# Substitutions in a minibinder against a putative hemerythrin HHE cation binding domain protein

The binder covers a mostly helical surface of its target, a putative hemerythrin HHE cation binding domain protein from Actinomycetes. Isoleucine, phenylalanine, proline and alanine make much of this surface nonpolar, with polar and charged residues alongside. All structures and effects described here come from computational prediction, and none has been confirmed by experiment.

Target sequence, possibly a single domain: MCSYCGCRAITPIGDLTAEHVTIQNLCGEVRRAVSAGDHATAAARLSELADVVHEHDAVEEQSIYPAMGRIPEFGDKVGTLFDEHDELDAVIDEALATVASDGPAAVRWDALLAVFEVLLEHIQHEENGLFPAAAIALDTPDWEHAMRVREEYHRIHPDAPGPQHTDAL

Starting binder, 64 residues: MKKLSPKEKLERLYAGMGPHLSPEVRKLIEEFIENADSMSEEEQREILKKIGEYMPWFKEYLIN

In the starting model, L13 and M17 of binder helix 1 lie against target P132 and its neighbours, while binder R12 forms a salt bridge with target D139. Binder helix 4 contributes the aromatic side chains W57, F58 and Y61. Every substitution is in the binder, and each variant is built on and compared with the running best.

## Y to F at position 54

Y to F at position 54 is worth a look, because it does not move predicted binding. This loop residue only grazes target N128 with either ring, so the tyrosine hydroxyl appears to add little. The starting design remains the running best.

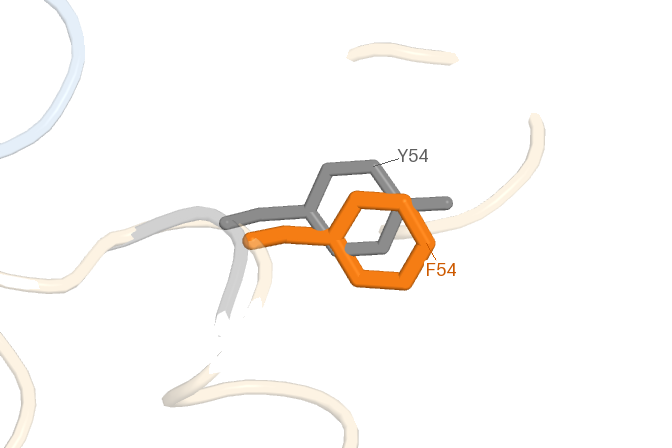
Y to F at position 54, with the old side chain gray and the new one orange; target residues, blue in close-ups, are too distant to be drawn here. Each close-up shows one of several predicted models, with close polar atoms joined by dashes; the text counts only contacts that most of the models share.

## L to D at position 13 and M to W at position 55

The variant with L to D at position 13 and M to W at position 55 is predicted to be a severely compromised binder. Binder L13 originally rests on target P132 and I136, and binder M55 on target N128 and P132, but the variant cannot be placed reliably. A carboxylate against nonpolar residues is a plausible cause, although the bulky tryptophan may also contribute. Neither substitution is kept.

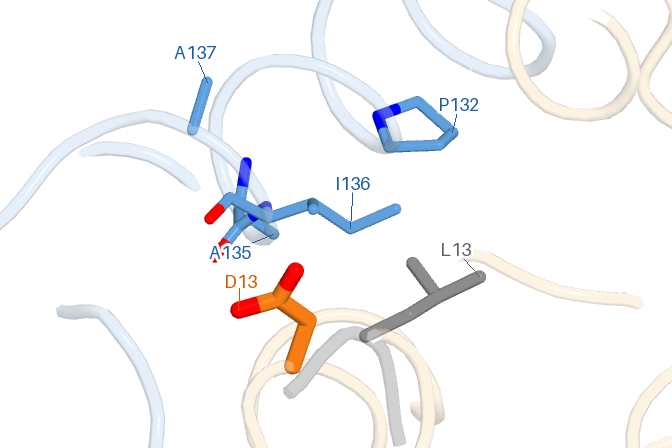
L to D at position 13, laid onto the earlier pose, with target P132, A135, I136 and A137.

## H to Y at position 20 and S to M at position 22

Together, H to Y at position 20 and S to M at position 22 strengthen predicted binding. In helix 1, binder H20 contacts target T17, whereas Y20 lies against target I13 and G14. Binder S22, in a loop, has no stable partner, and M22 only brushes target N128. Binder Y14 and P19 also gain contacts with target C5 and G6, respectively.

The larger ring may suit the flat surface that a glycine leaves on the target helix, but the two substitutions are not tested separately. Both are carried forward in the new running best.

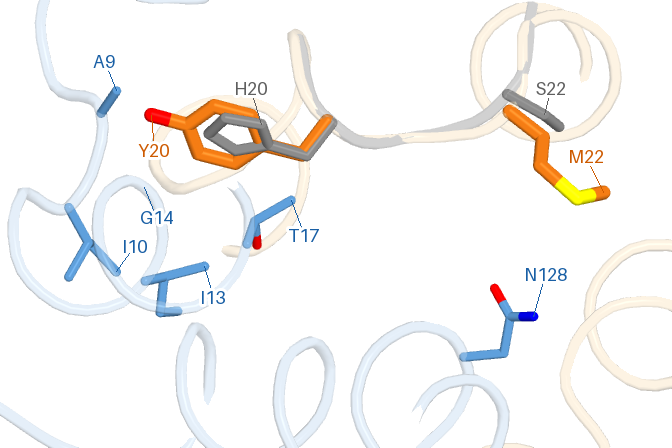
H to Y at position 20 and S to M at position 22, with target A9, I10, I13, G14, T17 and N128.

## K to Y at position 9 and A to R at position 15

K to Y at position 9 with A to R at position 15 merits attention, because the pair greatly impairs predicted binding. In helix 1, binder K9 leans on target I136, and binder A15 sits just within reach of target R8 and A9. The variant has no dependable placement. An arginine near target R8 could be repelled, and a ring at position 9 could fit poorly, but this variant cannot distinguish the two. Both are dropped.

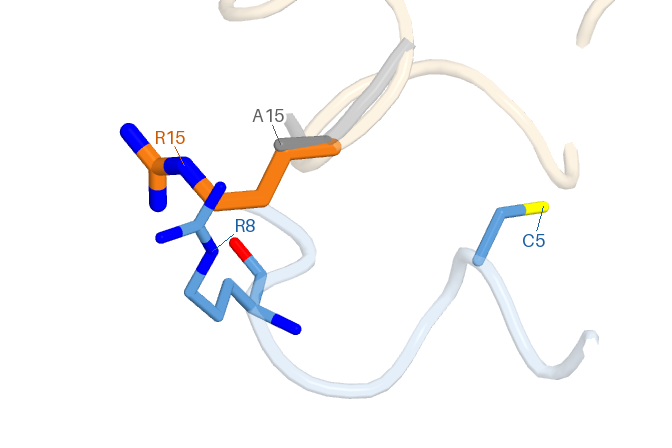
A to R at position 15, laid onto the earlier pose, with target C5 and R8.

## Y to F at position 14 and A to S at position 15

The variant with Y to F at position 14 and A to S at position 15 behaves as a much poorer binder in the model. It adopts a different pose, in which binder F14 lacks the tyrosine's contact with target C5, and binder residue 15 leaves target R8 and A9 for a backbone hydrogen bond with target T140. A new hydrogen bond thus need not signal a better interface. Neither substitution can be singled out, and neither is kept.

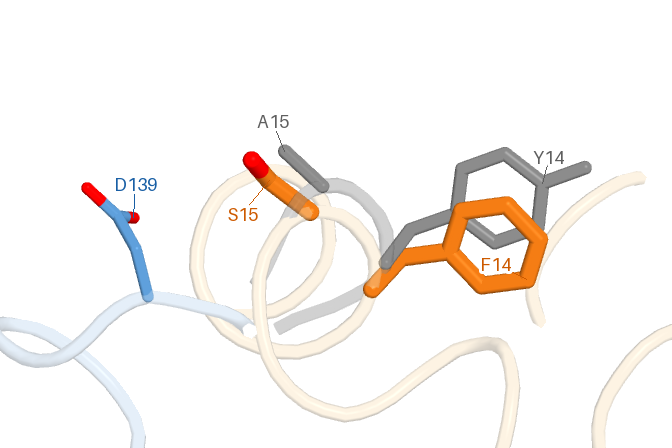
A to S at position 15 and Y to F at position 14, with the old binder laid onto the new pose beside target D139.

## L to F at position 13

In helix 1, L to F at position 13 sharply weakens predicted binding. The leucine's fit against target P132 and I136 gives way to an uncertain pose. Since phenylalanine is also nonpolar, this site probably selects for size and shape as well as hydrophobicity. L13 stays.

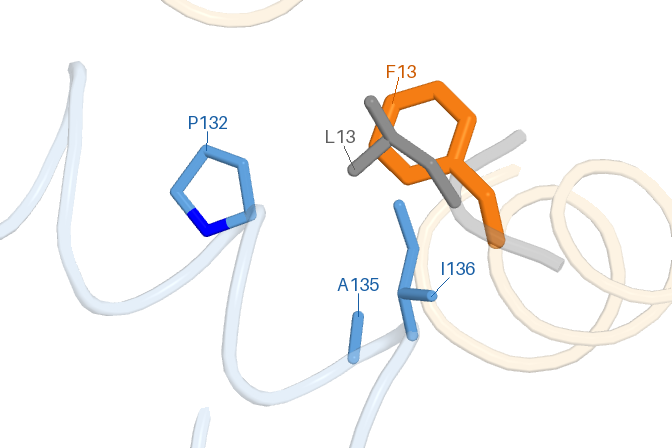
L to F at position 13, with target P132, A135 and I136.

## L to R at position 13

L to R at position 13 is of interest, because it severely impairs modelled binding. No reliable complex emerges with arginine in place of the leucine that covers target P132 and I136. Together with the aspartate and phenylalanine variants, this suggests a snug site that accepts neither charge nor extra bulk. The running best is unchanged.

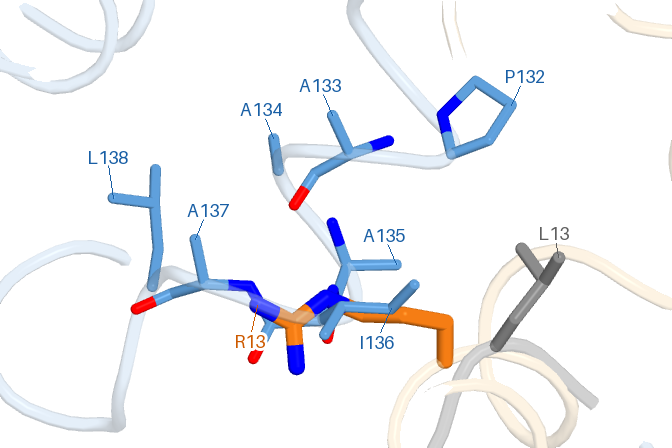
L to R at position 13, laid onto the earlier pose, with target residues P132 through L138.

## E to A at position 31 and Y to F at position 61

The variant with E to A at position 31 and Y to F at position 61 is predicted to bind about as well as the running best. Binder position 31, in helix 2, has no lasting target contact in either form. In helix 4, binder F61 keeps the tyrosine's contacts with target F74, A133 and I136, suggesting that the hydroxyl is dispensable. The pair is not carried forward.

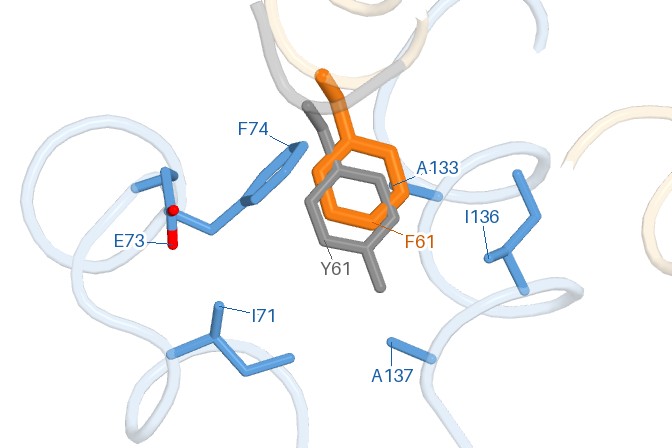
Y to F at position 61, with target I71, E73, F74, A133, I136 and A137.

## R to K at position 26

In helix 2, R to K at position 26 greatly weakens predicted binding. Binder R26 only skims target C5, and K26 has no stable partner. The pose shifts, and binder W57 loses contact with target L81 and H125. The local contacts do not explain so large an effect from a substitution that preserves charge. R26 is retained.

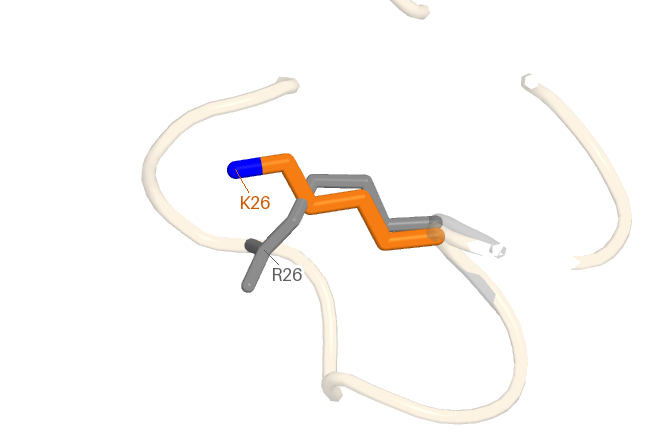
R to K at position 26, with the old binder laid onto the new pose and no target residue near enough to draw.

## K to L at position 9 and E to M at position 60

K to L at position 9 with E to M at position 60 deserves a look, because the pair strongly impairs computed binding. Binder K9 contacts target I136, while binder E60, in helix 4, has no persistent target contact. The variant's position on the target is unresolved. Leucine might seem a natural partner for isoleucine, but its own effect cannot be separated from that of the methionine. Both are discarded.

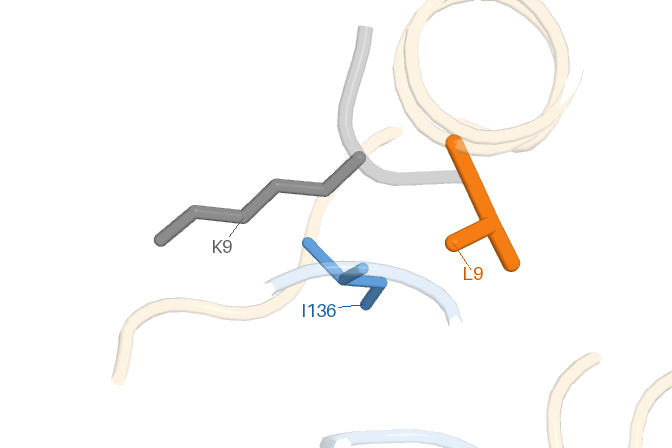
K to L at position 9, with target I136.

## Y to N at position 14 and P to E at position 19

The variant with Y to N at position 14 and P to E at position 19 is modelled as a far weaker binder. Beforehand, both helix 1 residues contact target C5, and binder P19 also meets target G6. In the shifted pose, binder N14 has no stable partner and E19 only grazes target H125 and N128. Lost packing near the target's N terminus may be responsible, through either substitution or both. Neither is kept.

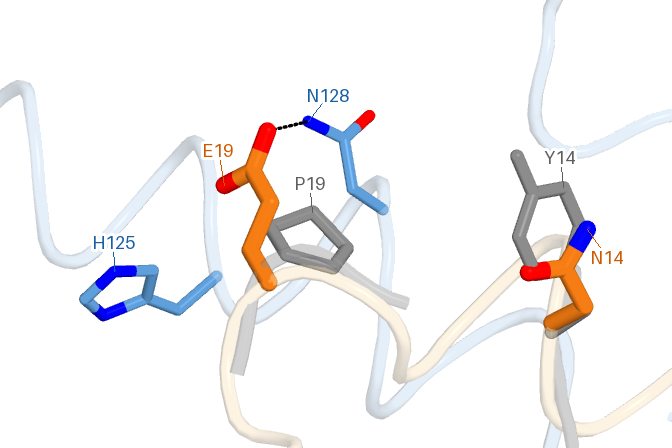
P to E at position 19 and Y to N at position 14, with the old binder laid onto the new pose beside target H125 and N128.

## K to Y at position 9

On its own, K to Y at position 9 greatly weakens predicted binding. With the lysine that lies along target I136 replaced, the binder has no trustworthy pose. This substitution could therefore account for the earlier result with arginine at position 15, whose own effect remains unknown. K9 stays.

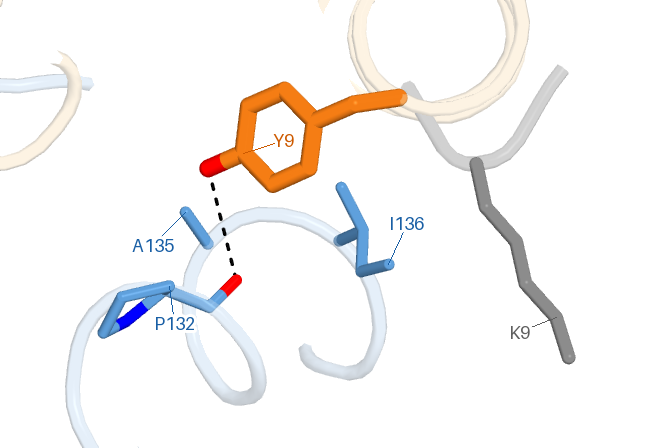
K to Y at position 9, with target P132, A135 and I136.

## M to E at position 55

M to E at position 55 is worth a look, because it greatly improves predicted binding. In this binder loop, methionine lies against target N128 and P132. Glutamate instead forms a hydrogen bond with target H125 and sits against H125, N128 and G129. A carboxylate plausibly suits this polar part of the surface better than a nonpolar chain does.

Binder P19, Y54 and W57 also gain contacts with target A9, N128 and F74, respectively. W57 gives up target L81 and H125, as it does with lysine at position 26, so that loss alone is unlikely to decide either outcome. This variant becomes the running best.

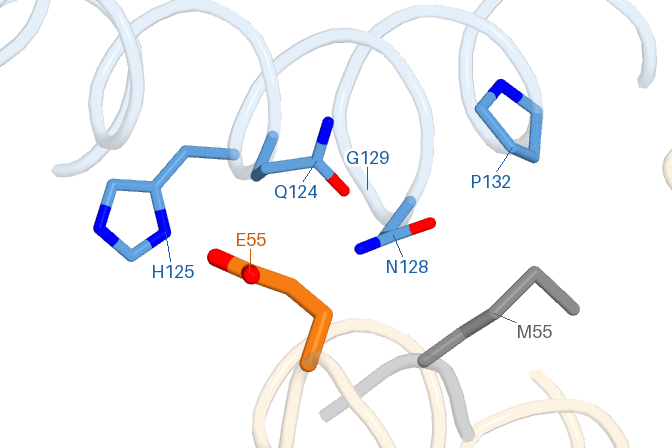
M to E at position 55, with target Q124, H125, N128, G129 and P132.

## Y to L at position 61

The variant with Y to L at position 61 is predicted to be a heavily compromised binder. Leucine still reaches target F74, A133 and I136, but not E73. Across the interface, binder P19 and Y20 lose target A9, and Y20 exchanges target I13 for T17. New contacts of binder M1 with target A137 and binder W57 with target L81 apparently do not compensate. Because phenylalanine is tolerated in an earlier variant, the aromatic ring is probably what matters. Y61 is retained.

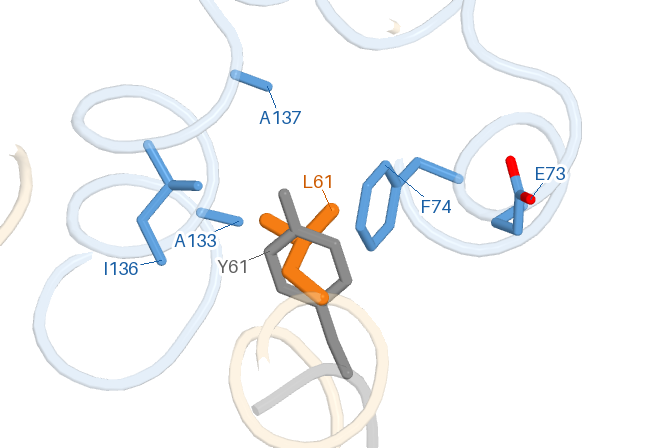
Y to L at position 61, with target E73, F74, A133, I136 and A137.

## G to W at position 16

In helix 1, G to W at position 16 sharply weakens computed binding. Binder G16 forms a hydrogen bond with target I10, backbone to backbone, whereas the tryptophan variant cannot be positioned with confidence. So close an approach probably leaves no room for a large side chain. G16 stays.

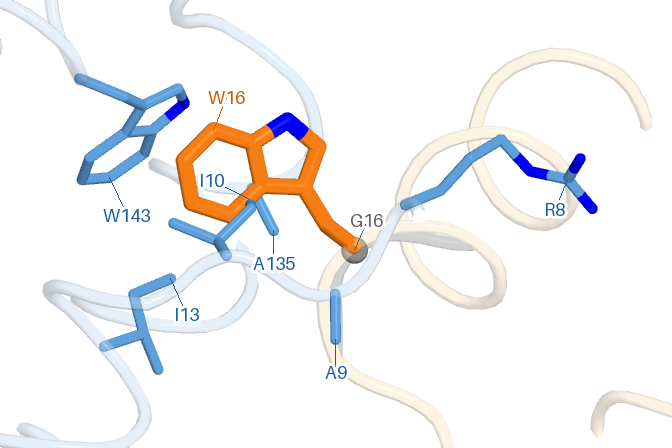
G to W at position 16, laid onto the earlier pose, with target R8, A9, I10, I13, A135 and W143.

## K to Y at position 9 in the E55 background

K to Y at position 9, now alongside binder E55, merits attention because it again severely impairs predicted binding. Tyrosine keeps the lysine's contact with target I136, but the pose shifts. Binder M17, Y20 and Y54 lose target A135, I13 and N128, respectively, while binder M1, Y20 and E55 gain target A137, T17 and P132. Touching target I136 appears insufficient, and the flexibility or charge of lysine may matter. The substitution is not kept.

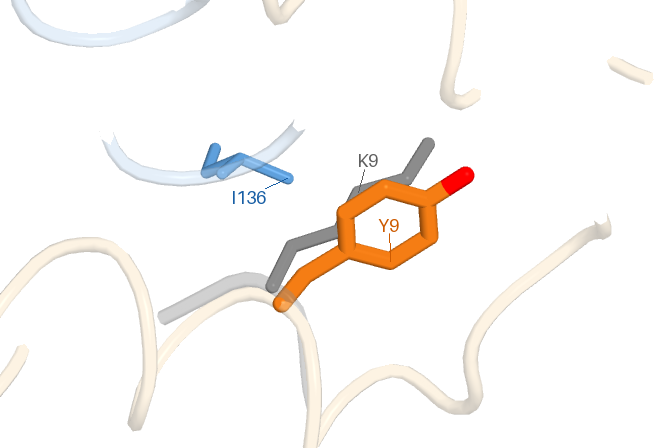
K to Y at position 9 in the E55 background, with target I136.

## The resulting design and the preferences of the target

The overall best design carries H to Y at position 20, S to M at position 22 and M to E at position 55. It is predicted to bind far better than the starting design, and its interface is modelled with confidence.

Final sequence: MKKLSPKEKLERLYAGMGPYLMPEVRKLIEEFIENADSMSEEEQREILKKIGEYEPWFKEYLIN

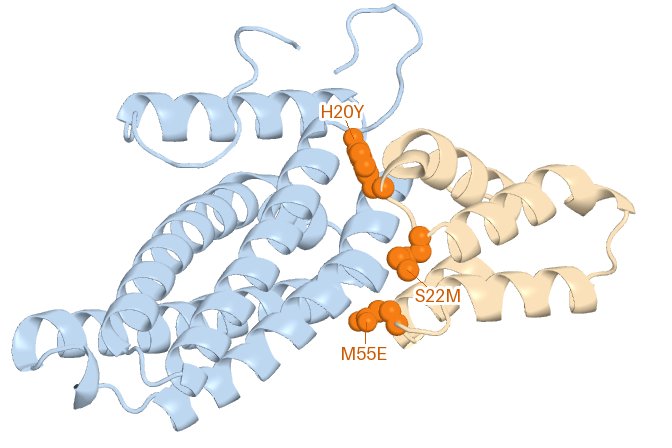
The whole final complex, with the target pale blue, the binder pale orange and the side chains that differ from the start as orange spheres.

The predictions favor a closely fitted nonpolar centre. Binder L13 covers target P132 and I136, and binder M17 bridges target I13, F131, P132 and A135. The aromatic binder residues W57, F58 and Y61 together span target F74, G129, A133 and I136, with either tyrosine or phenylalanine appearing suitable at position 61. M17, W57 and F58 are never varied, so their roles are inferred from contacts alone.

Around this centre, the predictions favor lysine at binder position 9, glycine at 16 for the backbone hydrogen bond with target I10, and glutamate at 55 facing target H125. Binder Y20, introduced only together with M22, lies over target A9, I13 and G14 and hydrogen bonds to the I10 backbone. Binder R12, also unvaried, keeps its salt bridge with target D139.

The predictions disfavor charge or an aromatic ring at binder position 13, a bulky residue at 16, tyrosine at 9 and leucine at 61. They also argue for caution with the binder residues near the target's N terminus, at positions 14, 15, 19 and 26, where variants fare much worse, in some cases after only conservative substitutions.